The target is the PRC-barrel domain-containing protein from Anaerolineales.

Target sequence: MFHQLFYRQRPRNENALTMLRDKKLRRGTAVWTADGHDIGHALRLHHRQNDVNPDLKLYGSYLELFSIPFGGATYIPTDFIRDYDPADNKLLLSVTLKDIAKETWNRMPLFIAHRQTTIEPLA

Starting binder sequence: MSEEEIEEEEAEAKVEIERYEPKDFSPFVIASLFQYPGDKEVQELANKLREAIKANDKEKAIEYAVKLFVRNLKLKRERGPQ

Backbone model:
Amino acid sequence: MFHQLFYRQRPRNENALTMLRDKKLRRGTAVWTADGHDIGHALRLHHRQNDVNPDLKLYGSYLELFSIPFGGATYIPTDFIRDYDPADNKLLLSVTLKDIAKETWNRMPLFIAHRQTTIEPLA
Amino acid sequence: MSEEEIEEEEAEAKVEIERYEPKDFSPFVIASLFQYPGDKEVQELANKLREAIKANDKEKAIEYAVKLFVRNLKLKRERGPQ
Repeated sequence: MFHQLFYRQRPRNENALTMLRDKKLRRGTAVWTADGHDIGHALRLHHRQNDVNPDLKLYGSYLELFSIPFGGATYIPTDFIRDYDPADNKLLLSVTLKDIAKETWNRMPLFIAHRQTTIEPLA
Repeated sequence: MSEEEIEEEEAEAKVEIERYEPKDFSPFVIASLFQYPGDKEVQELANKLREAIKANDKEKAIEYAVKLFVRNLKLKRERGPQ
């Protein structure tokens, strides 16, 4: 059986993570959508453990942010982080407000709720 | 959600909402704070928030928005998501 038939999880976007670490993403960084909405501030990163539910379509790493319009904790895959400008303390997403609502990223993924992640705190 | 968790969420809400100007209380933001329309306290706080926004009263808008957010958290704990 080919690996794709039993493994629907997305590989971790190491380029995005390297960029965030090199630029020292900080807790409280303002998070902006692609359509220009400031939706909240960054809290921490969650890194999926590799053997979690291989039949589910899961991303490798998530940014947790606190968002008033989304009612609290919101979990955005790091794949959708376009850029981080530490001079402006601004994190820019590649997704819109509607994209986030459509994906229901305002709900905690079950593997995070079940503590199947490594949590990386932001300073 | 324990009382300690609510206090932590309230602190995060204060951090975020204190950054708001009255123009940042968009209809989308306000709708997100009005998840339990049947609750009397939610209705009262939402009306006060709307009045503060119309009056361009940043300090009152922040106060009522934080209170409204916390009320929604407590209702969510008691009743579950709507």

All structures and binding outcomes described here came from computational prediction, and none was measured in an experiment.

The first step, S32R in the binder's second helix, ranked worse than the starting design. The serine had hydrogen-bonded to the backbone of target I68 and rested against target P69. With arginine, the binder could not be placed reliably, perhaps because so long a side chain did not fit where the two proteins came close.

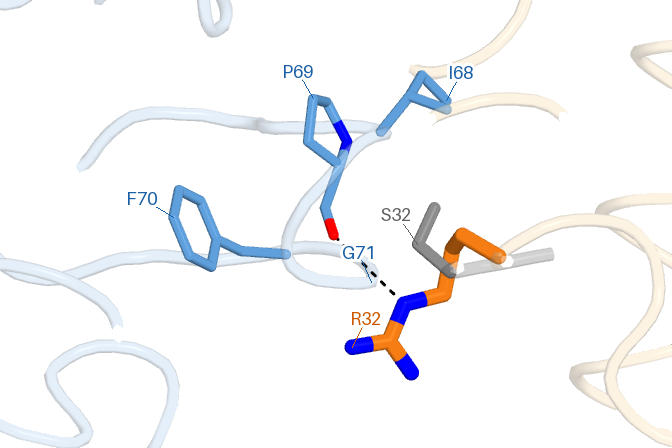
S32R is shown near target I68, P69, F70 and G71, with the old side chain in gray, the new one in orange and target residues in blue. Dashes in these pictures mark polar contacts in a single prediction; some don't hold up in repeat predictions, and the text doesn't count them.

E21K, in a binder loop, left the ranking essentially unchanged. Neither side chain kept steady contact with the target, which probably made the charge reversal easy to tolerate. Binder R19 and Y20 gained hydrogen bonds to the backbone of target G40 and D38, respectively, without evident benefit. The starting design remained the parent sequence.

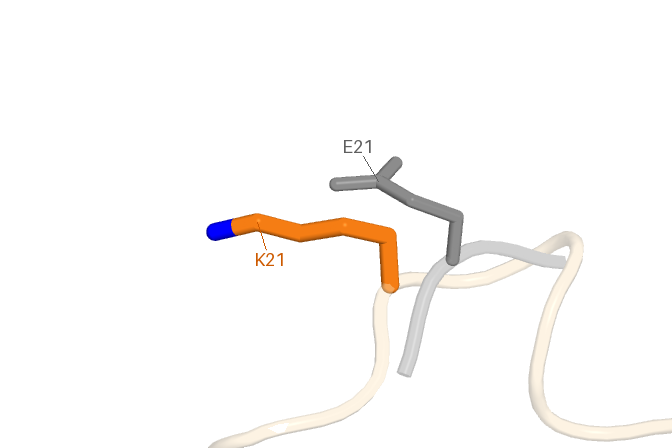
E21K is shown with no target residue close enough to draw.

Together, I17W and F69I were computed to be unfavorable. Binder I17 had leaned on target I68, while binder F69 had covered target F66, I68 and G71. The variant had no dependable binding pose. Enlarging one side chain and shrinking the other may have spoiled the fit on this hydrophobic patch, but their effects could not be separated.

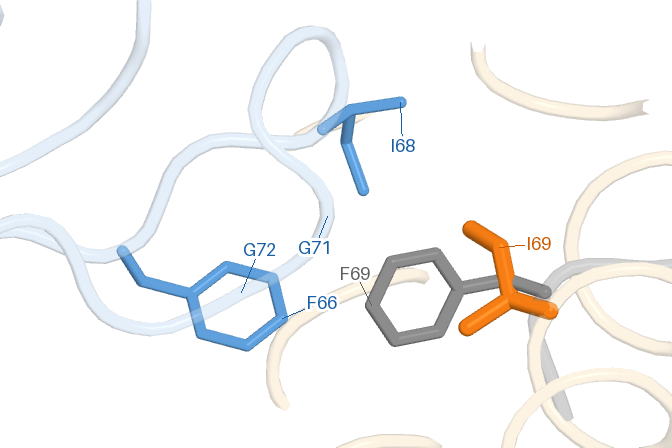
F69I is laid onto the earlier design's pose, near target F66, I68, G71 and G72.

The next step, E12N in the first helix, was computed to be neutral and was not kept. Asparagine preserved the contact with target F66 but gave up the glutamate's salt bridge to target R27 and hydrogen bond to target H41. Those polar interactions apparently added little here, as can happen when water competes for the same groups.

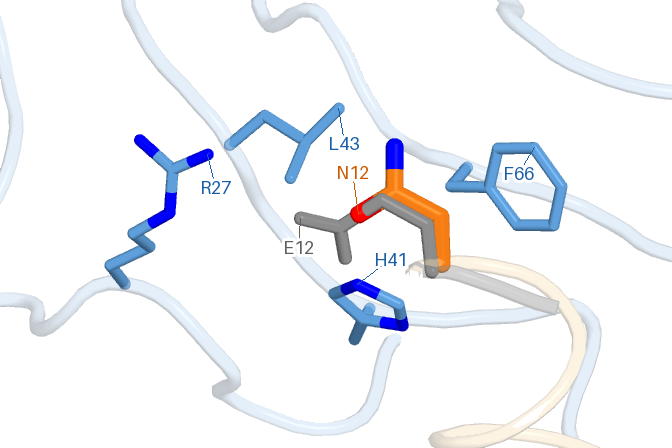
E12N is shown near target R27, H41, L43 and F66.

Y20L combined with S32K was predicted to destabilize the complex. Binder Y20, in a loop, had only grazed target I68 and P69, whereas binder S32 had bonded to the target backbone. No trustworthy pose emerged. The resemblance to S32R suggested that a long, positive side chain suited position 32 poorly, although Y20L could have contributed.

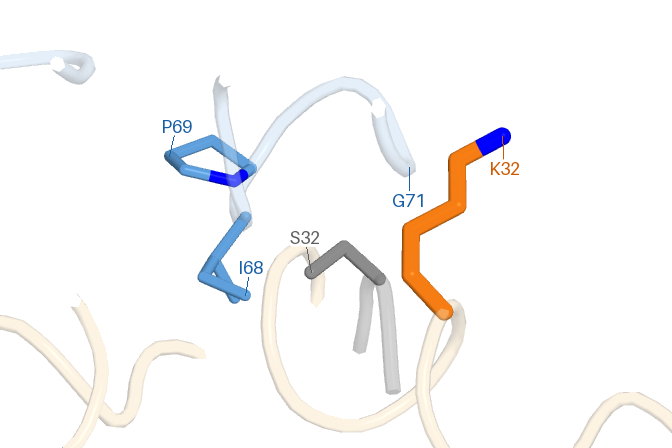
S32K is shown near target I68, P69 and G71.

The pair E16M and F28Y ranked far worse. Binder E16 had lain against target G40 and I68 and hydrogen-bonded to target H41, despite the nearby negative charge of target D38. Binder F28 had nestled against target P69, F70 and L97. The variant's placement was uncertain. Losing the glutamate's hydrogen bond or adding a hydroxyl near nonpolar residues could each have been costly.

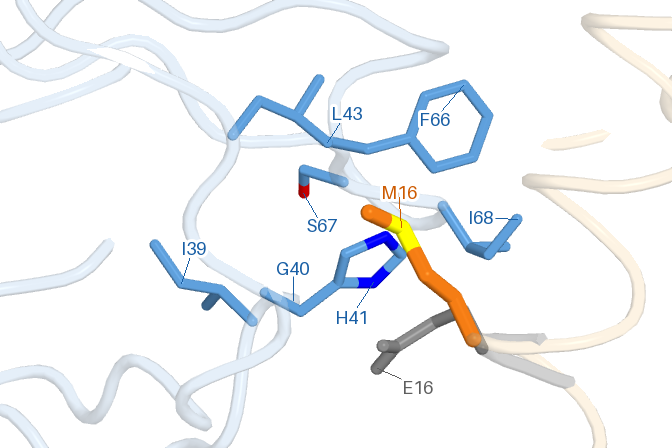
E16M is laid onto the earlier design's pose, near target G40, H41, F66 and I68.

D24S with F28L was predicted to boost binding. Binder position 24, in a loop, made no lasting target contact before or after. At position 28, leucine retained target P69 and L97 while letting go of F70. Binder R19 gained contact with target A30, and the backbone hydrogen bonds seen with E21K appeared again. The smaller leucine may have let the binder settle more comfortably, though this step alone could not assign credit. Both mutations entered the parent sequence.

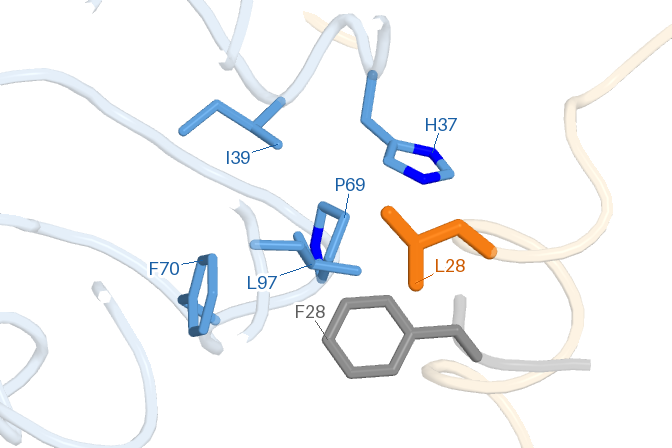
F28L is shown near target H37, I39, P69, F70 and L97.

Introducing E9D and E16L into the first helix was computed to be strongly unfavorable. Binder E9 had only brushed the target, whereas aspartate formed salt bridges with target R27 and R44 and touched F66. Leucine at position 16 kept the glutamate's packing partners but could not hydrogen-bond to target H41. The pose shifted, with binder E12 losing target R27 and F66, and binder I17 losing target I68. The new salt bridges evidently did not compensate, although neither mutation could be blamed individually.

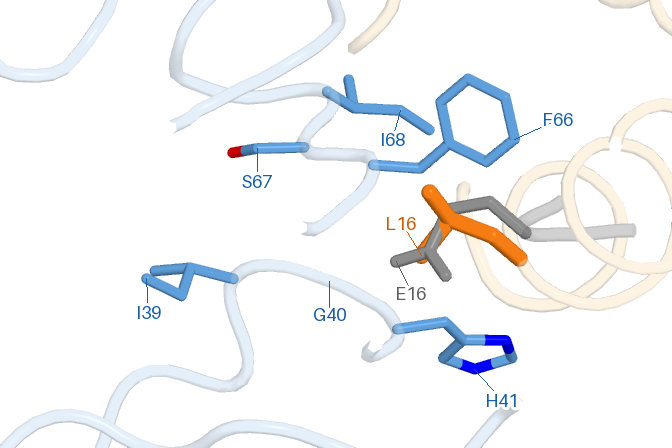
E16L is shown near target G40, H41, F66 and I68.

The reversion L28F ranked worse than the parent sequence. Phenylalanine met target P69 and L97 just as leucine had, but the neighboring binder V29 lost contact with target P69. Because S24 stayed in place, this step isolated a preference for leucine at position 28, plausibly because the rigid ring was harder to accommodate.

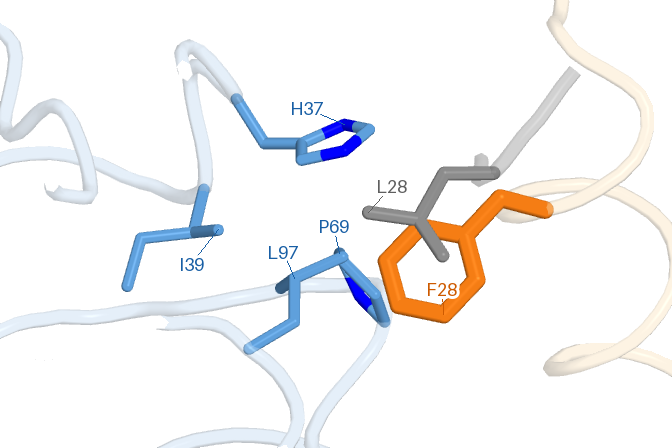
L28F is shown near target H37, I39, P69 and L97.

L73M, in the fourth helix, was predicted to stabilize the complex and was carried forward. Leucine had made no consistent target contact, but the longer, more flexible methionine reached target G71. Glycine leaves its backbone exposed, offering a surface that a slender side chain can cover. The first helix also engaged more fully: binder E8 formed a salt bridge with target R44, binder E9 met target F66, and binder E12 met target L43.

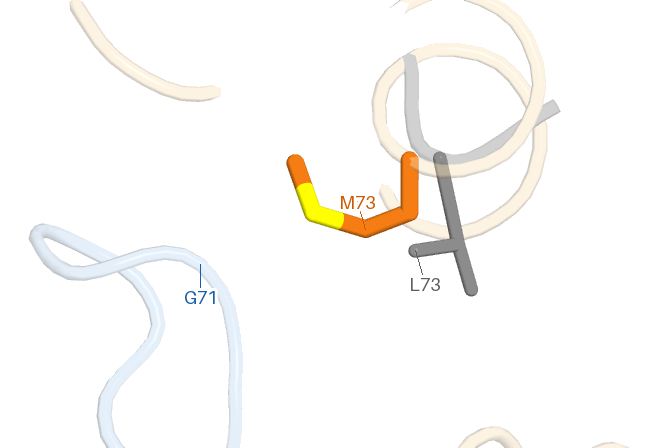
L73M is shown beside target G71.

At the same position, M73H was predicted to diminish binding sharply. Histidine lost target G71 and made only glancing contact with target E64, A73, Y75 and M108. As the pose shifted, binder E8 lost its salt bridge to target R44, binder E9 left target F66, and binder E12 lost its hydrogen bond to target H41. New contacts elsewhere did not make up for this. A stiff, polar ring seemed a poor substitute for methionine's pliable, nonpolar chain.

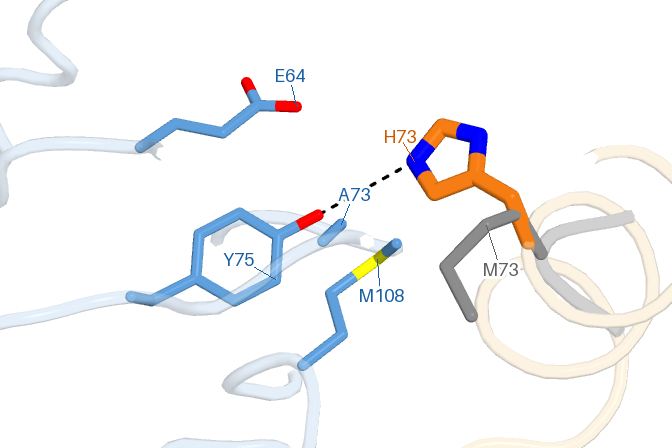
M73H is shown near target E64, A73, Y75 and M108, with the old binder laid onto the new pose.

I17L ranked better and joined the parent sequence. Both side chains lay against target I68. Elsewhere, binder E8 gained a salt bridge to target R27, while binder V29 lost target P69. Leucine generally suits a helix better than the beta-branched isoleucine, which may have helped, since the contacts alone did not clearly explain the gain.

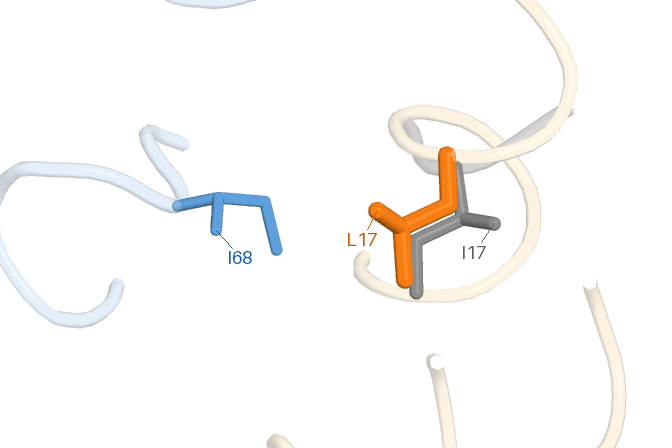
I17L is shown beside target I68.

Two mutations in the fourth helix, V66I and V70A, were computed to be unfavorable. Neither binder position held on to the target before or after. Even so, binder S32 traded its packing and backbone hydrogen bond with target I68 for contact with target P69, and binder E8 lost target R27. Altered packing within the binder may have been passed on to the interface.

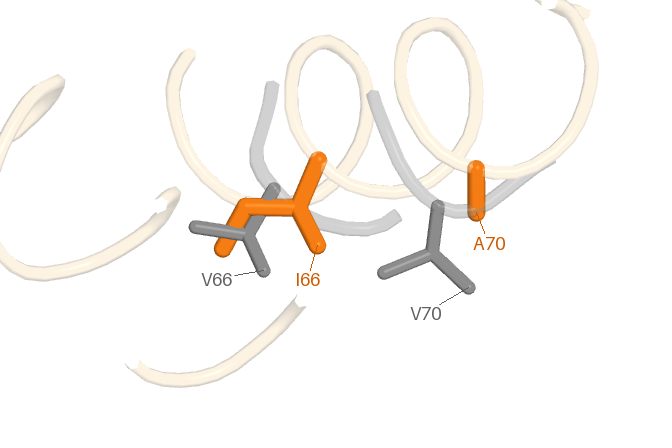
V66I and V70A are shown with no target residue close enough to draw.

P22G with I30E made no appreciable difference to the ranking, so the parent sequence stayed. Binder position 22, in a loop, remained out of steady contact, while the new glutamate in the second helix skimmed target H37 and L97, which isoleucine had not. The binder adopted a different pose, so the similar ranking did not imply an undisturbed interface.

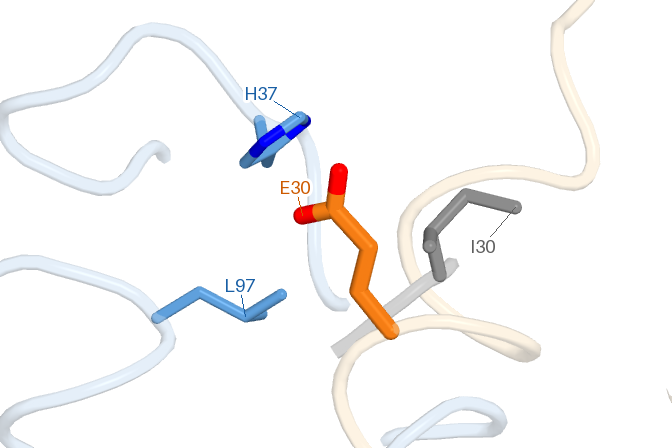
I30E is shown near target H37 and L97, with the old binder laid onto the new pose.

E9W was predicted to diminish binding. The glutamate had rested against target F66, yet tryptophan hardly reached it. Binder E8 lost its salt bridge to target R27, and binder V29 and S32 slipped from target I68 toward P69. The bulky ring probably could not find a snug fit, despite having an aromatic neighbor.

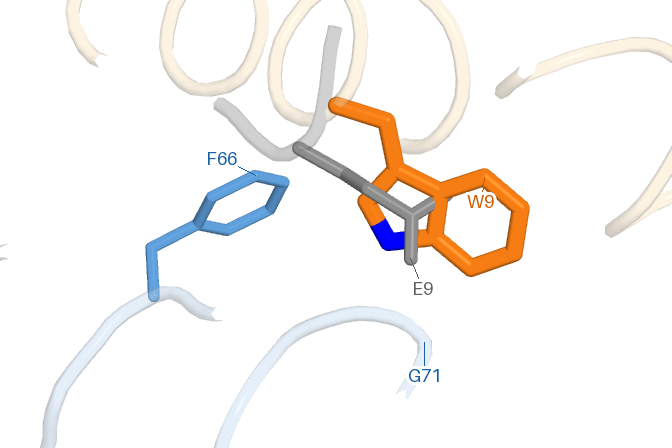
E9W is shown near target F66 and G71.

E16S together with R19H ranked much worse. Serine kept contact with target I68 but lost target G40 and the hydrogen bonds to the side chain and backbone of target H41. Histidine gave up all of the arginine's interactions: packing with target A30, a salt bridge to D38 and a hydrogen bond to the G40 backbone. Binder S32 also lost its hold on target I68. Both replacements were probably too short, though their individual costs remained unknown.

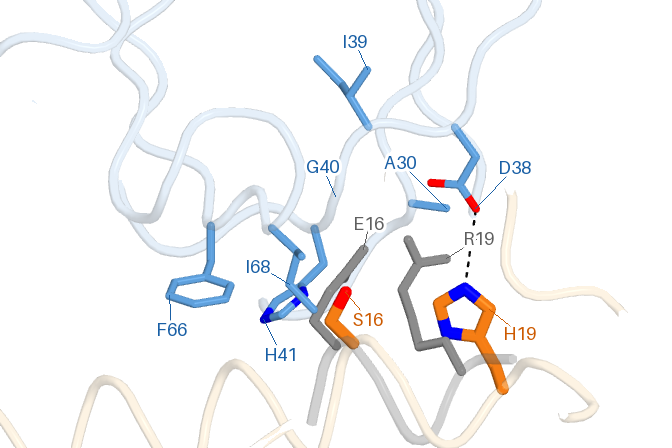
E16S and R19H are shown near target A30, D38, G40, H41 and I68.

The best design overall carried I17L, D24S, F28L and L73M. It ranked far better than the start, and its interface was predicted with confidence.

Final binder sequence: MSEEEIEEEEAEAKVELERYEPKSFSPLVIASLFQYPGDKEVQELANKLREAIKANDKEKAIEYAVKLFVRNMKLKRERGPQ

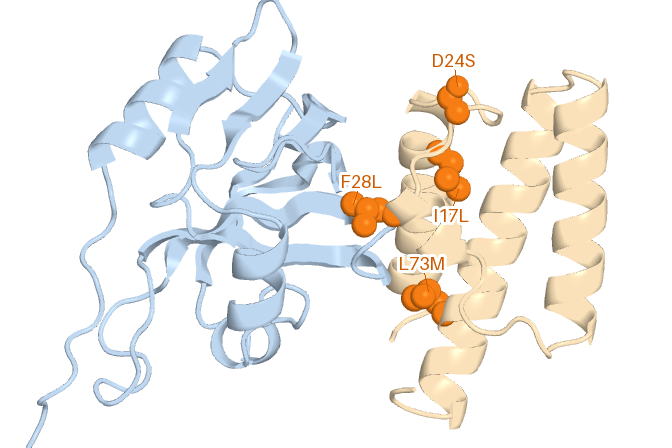
The whole final complex is shown with the target in pale blue, the binder in pale orange and the side chains that differ from the start as orange spheres.

On this target, the predictions favor nonpolar coverage of F66, I68, P69, G71 and L97. In the binder, that means leucine at 17 against target I68, leucine at 28 against target P69 and L97, and flexible methionine at 73 over target G71. Binder A13, V29 and F69 complete this surface, though none was tested alone. A small serine at 32 suits the close approach to the target I68 backbone.

Beside this patch, the predictions favor long polar side chains: binder E16 for target H41, binder R19 for target D38 and G40, and binder E8 for target R27 and R44. That evidence is less direct, since E8 was never mutated and positions 16 and 19 changed only in pairs, although every variant lacking E16 ranked far worse. Binder positions 12 and 21 appear more tolerant. The predictions argue against long positive residues at 32, aromatic rings at 9 and 28, histidine at 73, and changing V66 and V70 together in the binder's fourth helix.